Target, a gluconokinase from Petrosaviidae (possibly just one domain): MASNPKDRGLAIVIMGVSGSGKSTVAQMLAKSLGCMFVEADDFHSRKNKEKMRNGVPLSDTDRFPWLEALRDAIRKNINDCEMVTLTCSALQKKYRDILRTADQDYKPGNYTNCRVKFVCLEAPVEVIADRMKRRSEEGMHFMPLSLLQSQLDLLQIDEAEGIAKADATMSLEAIVDRVLVLLRTA

Starting design, a 67-residue minibinder: QLTPEELFERFAKFSEKNPEEAKKISKAALEGDENFDASFFDGLGLSEEEKELLKKNFIKPANEAQQ

This is the structural model for those sequences.
Amino acid sequence: MASNPKDRGLAIVIMGVSGSGKSTVAQMLAKSLGCMFVEADDFHSRKNKEKMRNGVPLSDTDRFPWLEALRDAIRKNINDCEMVTLTCSALQKKYRDILRTADQDYKPGNYTNCRVKFVCLEAPVEVIADRMKRRSEEGMHFMPLSLLQSQLDLLQIDEAEGIAKADATMSLEAIVDRVLVLLRTA
Amino acid sequence: QLTPEELFERFAKFSEKNPEEAKKISKAALEGDENFDASFFDGLGLSEEEKELLKKNFIKPANEAQQ
């Protein structure tokens, strides 16, 4: 029986595409675990916040320092033997690898023992698209289908990463229960 | 002048006829292509003002999607 690394901190990243419910799940999970929830958006630089306010697209040059600041914050929780939850779309492996360096023992490609764990919220594309269509009819129409598809294209998770998946079509309570089960076996 | 809703509807129709170009536009916005600008929407038959409005409304969800 493999030893559980429960004596070190753990960061749980709830990831996935727009409309998958990441923030709600991460916050409820933190409540259930009695741990901190980190709002990743708080770590954007003033420059990034200005670009977003002005409708300027963020690039990797903008995102990498933000991810590194976020990584440094969750590294403190891991080193202090604390748990933390956070949301991050983390659509590409390069973003996930930056966050993984919050565990100072992480070696690139050696995912199994990393103290940064990812749970990907999944739903069929037609379910997410239908949710976006309903939101449009309620006055929240700002997600083109091609943009949703591009997120899904980026989210080609390498199976070697061992990222746990949770069905985002279930109730919030069921999703959180699923994540808690996954964490017991990590 | 078209509303943001009408502009997205125009983009949706364009996307049906031009799926690879729509994918290129969405990818450029999502990844923050430094050359992303209103000219990406030239194929939609929109005024310059309408292309700028569509671009602006496209960028917000693209930035949010990568958070």

The binder's first, second and fourth helices meet a site that includes the target's Phe142–Leu154 stretch, its Gly55–Leu58 loop, Arg63 and Ser89. All structures are computed, and every verdict on binding comes from a prediction about the interface, not a measurement. Each step changes binder residues in the reference, the best design so far.

## Step 1

Binder Ser26 hydrogen-bonds to target Ser146 and Leu147, Ile59 rests on target Gly55–Pro57, and Ala62 touches Leu147. Do S26H, I59L and A62V improve predicted binding, or are they a liability?

They are a large liability, leaving no reliable pose. Histidine may crowd serine's niche, though no change is tested alone.

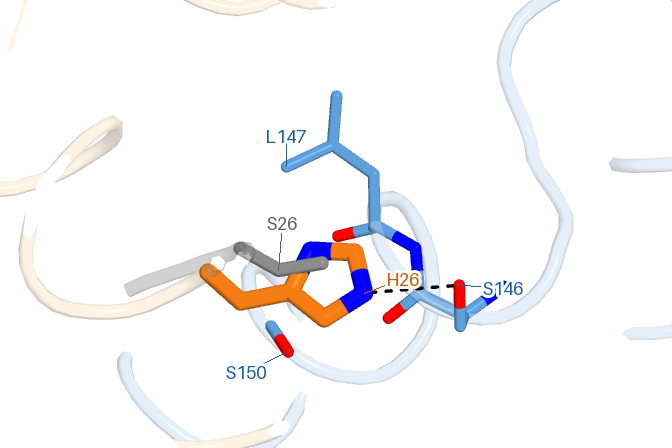
S26H near target Ser146 and Leu147, with the old side chain gray, the new orange and target residues blue. In every panel, a dashed line is a polar contact in that particular model; the text follows the consensus of the predictions, so the two can differ.

## Step 2

Binder Glu31 grazes target Arg63, Gln66 packs against it, and Ile59 lies on the target's loop. Is the E31K, I59L, Q66F variant predicted to bind worse than the reference?

Yes, far worse, with no dependable pose. Lysine might repel Arg63, but I59L, shared with step 1, is also suspect.

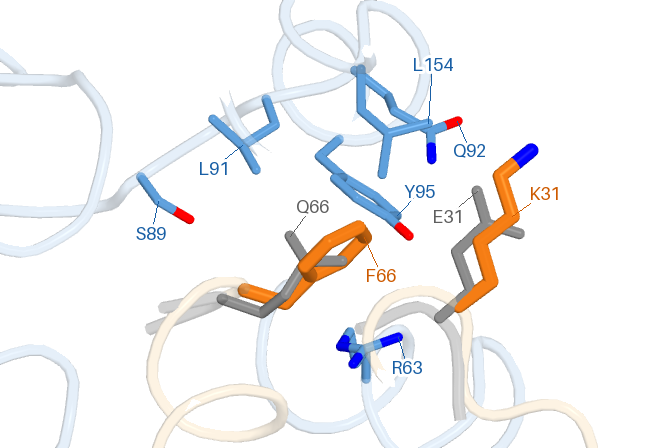
Q66F and E31K near target Arg63, Tyr95 and Leu154.

## Step 3

Binder Lys55 and Lys56 lack steady contacts, while terminal Gln67 pairs backbones with target Ser89. True or false: with K55R, K56V and Q67N, modelled binding falls below the reference.

False; it improves, and all three changes carry forward. Arg55 hydrogen-bonds to target Gly55's backbone, which Val56 brushes. Asn67 adds hydrogen bonds to target Asp41, His44 and Arg63, suggesting its shorter amide fits this polar pocket.

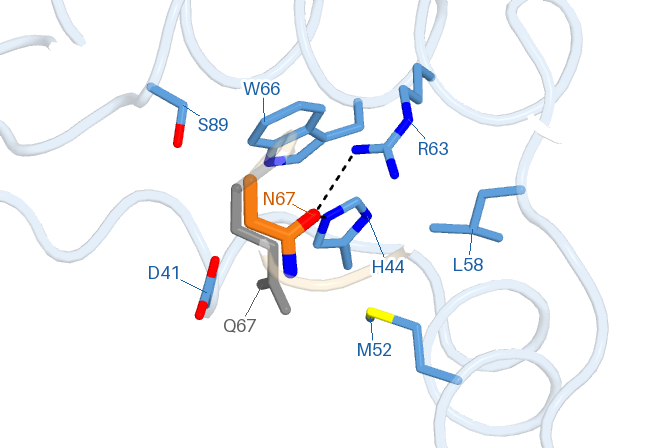
Q67N among target Asp41, His44, Arg63 and Ser89.

## Step 4

In the binder's first helix, Phe8 covers target Phe142 and Pro144, and Phe11 also meets Pro144. Would F8L and F11M disrupt predicted binding?

Yes, severely; no credible pose emerges. Aliphatic side chains probably cover these target rings less well than flat aromatics do.

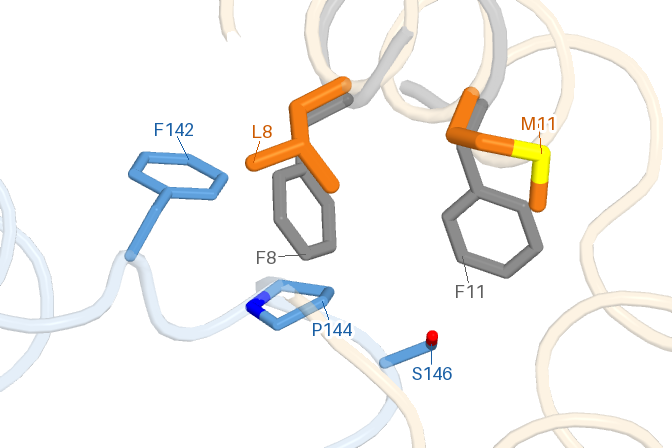
F8L and F11M overlaid on the reference pose beside target Phe142 and Pro144.

## Step 5

Binder Lys23 forms a salt bridge with target Asp153, Phe58 packs against target Pro144 and Leu147, and Glu64 skims target Ser89 and His141. True or false: K23L, F58A and E64D would favor modelled binding.

False; they strongly disfavor it, and placement becomes uncertain. Losing the charge pair, the large ring or both could be responsible.

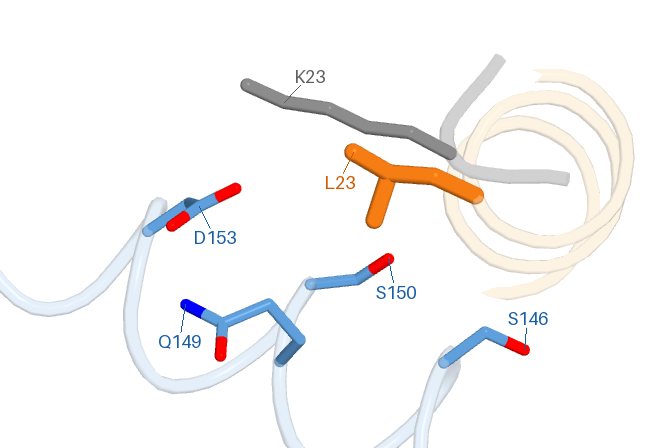
K23L near target Ser150 and Asp153.

## Step 6

Binder Asn63 hydrogen-bonds to the backbone of target Val56 and Leu58, while Gln66 contacts target Arg63, Leu91 and Gln92. Do N63Y and Q66Y help predicted binding, or hurt it?

They hurt it greatly, yielding no trustworthy pose. Two tyrosines may be too bulky here, and tyrosine cannot reproduce asparagine's bonding geometry.

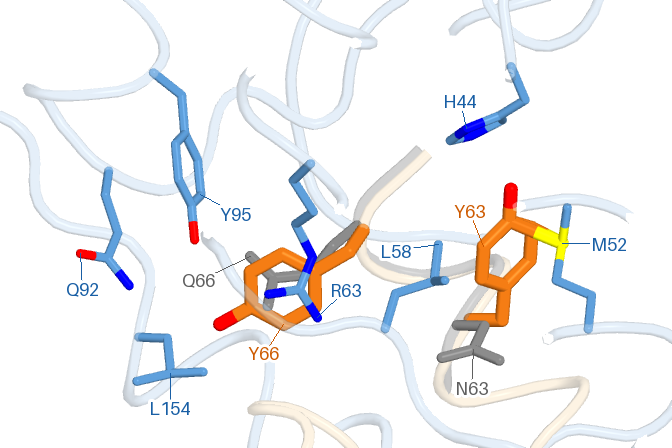
N63Y and Q66Y near target Met52, Leu58 and Arg63.

## Step 7

Binder Lys27 grazes target Ser150, Asn63 grips the target's loop and Met52, and Gln66 adjoins target Arg63. Is the K27A, N63Q, Q66K variant expected to bind worse?

Yes, it is worse. Ala27 still contributes little, Gln63 loses target Met52 and Val56, and Lys66 brings positive charge close to Arg63. Both a looser grip and repulsion seem plausible.

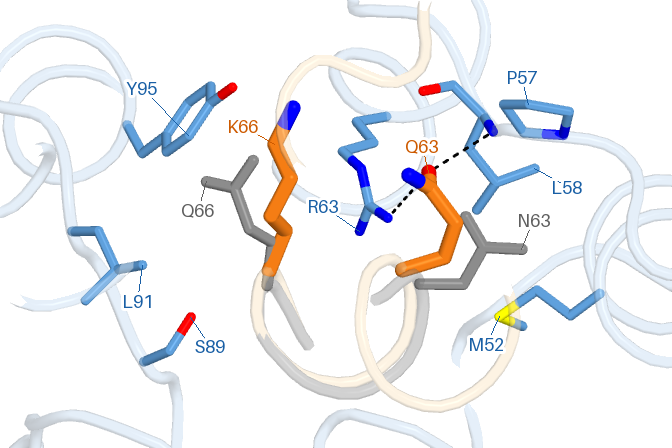
N63Q and Q66K near target Pro57, Leu58 and Arg63.

## Step 8

Binder Lys27 hardly reaches target Ser150, Pro61 touches target Met143 and Leu147, and Gln66 hydrogen-bonds to target Gln92. True or false: K27M, P61L and Q66M weaken predicted binding.

False; they strengthen it, and all are kept. Met27 packs against target Ser150 and Leu154, Met66 against target Arg63, Tyr95 and Leu154, and Leu61 retains Met143. Burying Leu154 likely helps, and replacing proline may steady the fourth helix.

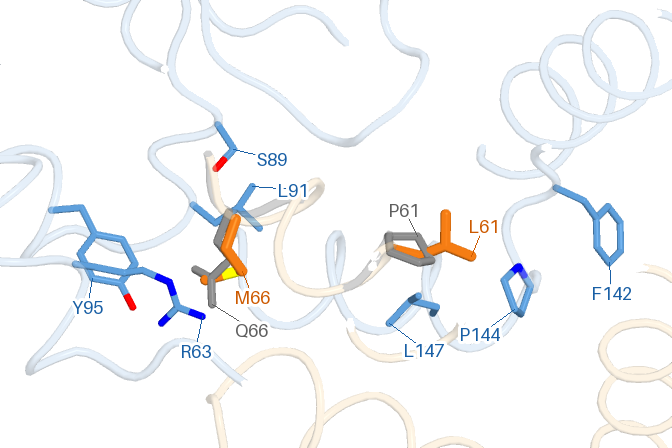
Q66M and P61L near target Arg63, Tyr95 and Leu147.

## Step 9

Binder Phe11 sits on target Pro144, and Ala65 nestles against target Gln151. Would F11L and A65Q disrupt modelled binding?

Yes, badly. Gln65 gains hydrogen bonds to target Ser18 and Gln151, but Leu11 loses contact, and binder Lys23 and Ser26 lose their polar bonds. The longer glutamine may pry the binder away.

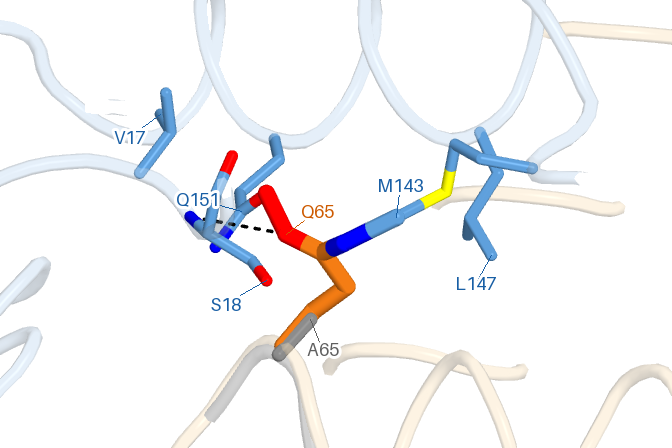
A65Q among target Ser18, Met143 and Gln151.

## Step 10

Binder Glu31 only brushes target Arg63, Leu154 and nearby residues, while Ile59 covers target Gly55–Pro57. True or false: E31L and I59G would favor predicted binding.

True, and both join the reference. Leu31 packs on Leu154. Gly59 makes little contact, but binder Phe36 and Asn63 now reach Pro57, and Gly32 pairs backbones with target Leu58. Removing bulk may let the loop settle closer.

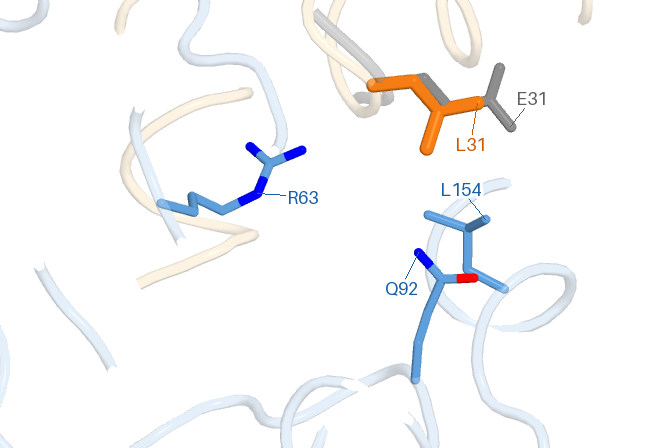
E31L near target Arg63, Gln92 and Leu154.

## Step 11

Binder Phe11 contacts target Pro144, and Asn67 hydrogen-bonds to target Asp41 and His44. Are F11S and N67T a predicted gain, or a liability?

They are a liability. Ser11 has no steady contact, and Thr67 exchanges those bonds for packing on target Asp41 and Trp66. Either loss could matter.

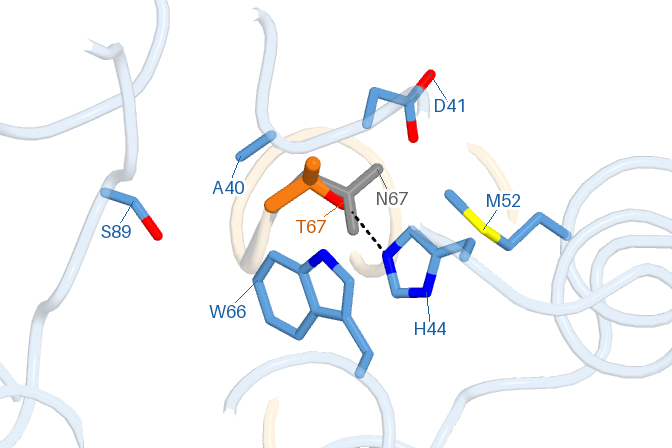
N67T near target Asp41, His44 and Trp66.

## Step 12

Binder Met27 lies on target Ser150 and Leu154, Gly32 bonds to target Leu58, and Gly59 skims target Gly55 and Pro57. Is the M27N, G32V, G59Q variant predicted to bind worse?

No, it is about equivalent, so the reference stays. Asn27 hydrogen-bonds to Ser150, while Val32 and Gln59 pack on Pro57, apparently offsetting the lost contacts.

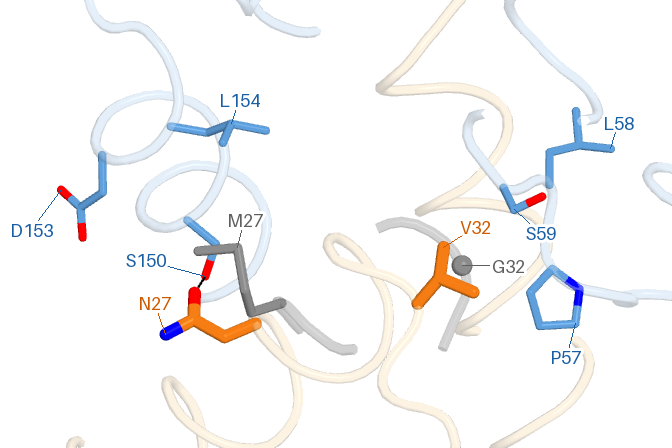
G32V and M27N near target Pro57, Ser150 and Leu154.

## Step 13

Binder Leu31 packs on target Leu154, Phe58 spans target Pro144 and Leu147, and Ala62 grazes Leu147. True or false: with L31T, F58H and A62L, expected binding drops.

True, it drops sharply. Thr31 loses Leu154 and His58 loses Pro144. Leu62 presses on Leu147, perhaps displacing binder Ser26, whose hydrogen bonds disappear.

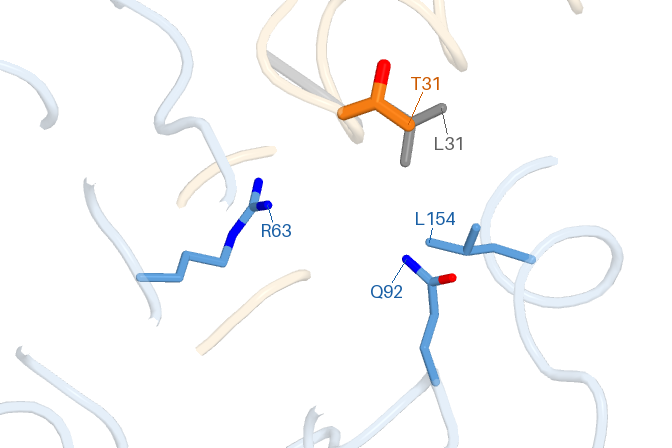
L31T near target Arg63, Gln92 and Leu154.

## Step 14

Binder Met66 touches target Arg63, Tyr95 and Leu154, and Asn67 bonds to target Asp41 and His44. Would M66H and N67Y disrupt predicted binding?

No, it looks undisturbed, and the reference stands. His66 hydrogen-bonds to Arg63, while Tyr67 packs on target Asp41 and Met52 and keeps its backbone bonds to target Ser89. Asparagine's side-chain bonds thus appear replaceable.

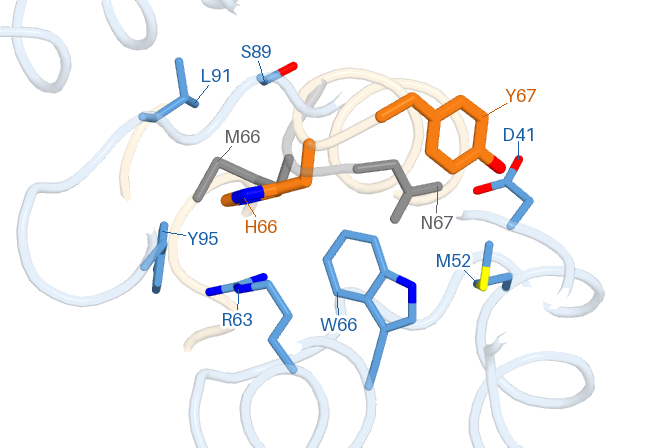
N67Y and M66H near target Asp41, Met52 and Arg63.

## Step 15

Binder Ser26 bonds to target Ser146 and Leu147, Gly59 borders the target's loop, and Ala65 abuts target Gln151. True or false: S26F, G59H and A65L would favor computed binding.

False; it suffers greatly, with no convincing pose. All three add bulk, and steps 1 and 9 suggest crowding at positions 26 and 65.

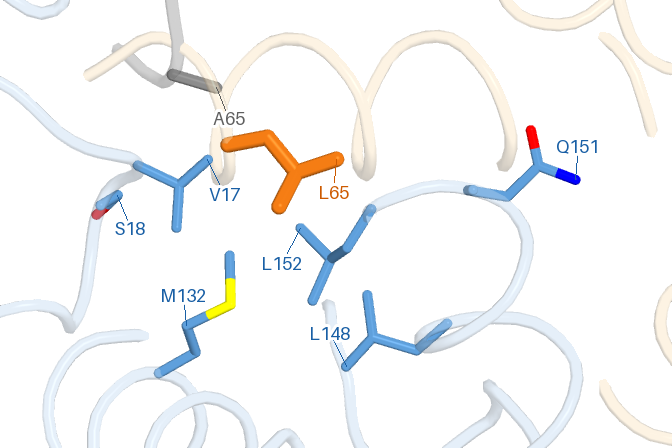
A65L near target Val17, Ser18 and Gln151.

## Step 16

Binder Ala22 grazes target Ser146, Leu31 meets target Leu154, and Asn63 bonds to the target loop's backbone. Do A22L, L31M and N63V improve predicted binding, or are they a liability?

They are a large liability, and the binder shifts. Leu22 meets target Ser150, Met31 moves to target Gln92, and Val63 touches target Met52 and Gly55 without hydrogen bonding. Binder Phe11 and Ser26 lose their original anchors, perhaps because of the shift.

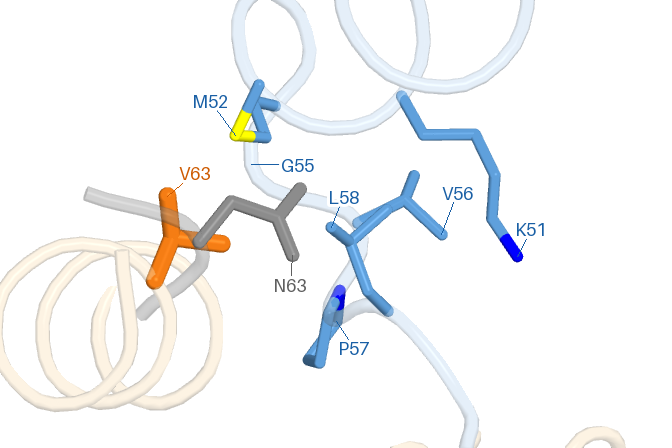
N63V beside target Met52 and Gly55–Leu58.

## What this target wants

The best design, from step 10, combines K27M, E31L, K55R, K56V, I59G, P61L, Q66M and Q67N, and is predicted to bind far better than the start: QLTPEELFERFAKFSEKNPEEAKKISMAALLGDENFDASFFDGLGLSEEEKELLRVNFGKLANEAMN

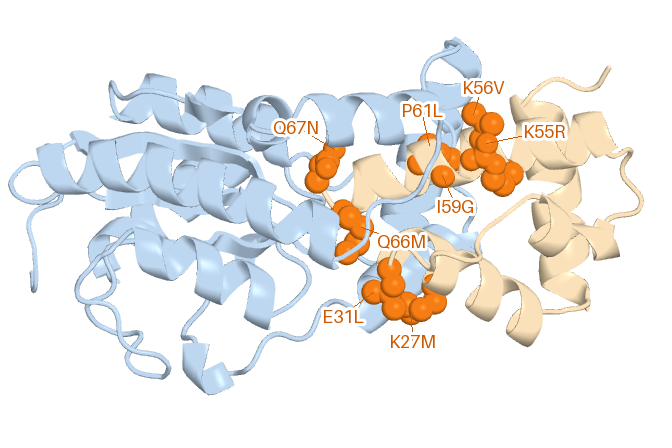
The final complex, with the target pale blue, the binder pale orange and changed side chains as orange spheres.

Because changes came in groups, single-position lessons are inferences. The predictions favor binder phenylalanines at 8, 11 and 58 around target Pro144, a small hydrogen-bonding serine at 26, and asparagine at 63 to hold the target loop's backbone. They also favor hydrophobic cover for target Leu154 from binder Met27, Leu30, Leu31 and Met66, with a small Ala65 and the terminal backbone against target Ser89.

Binder positions 27, 32, 59, 66 and 67 tolerate some alternatives. The predictions discourage shrinking the aromatics, enlarging positions 26, 62 or 65, replacing Asn63, and placing positive charge near target Arg63.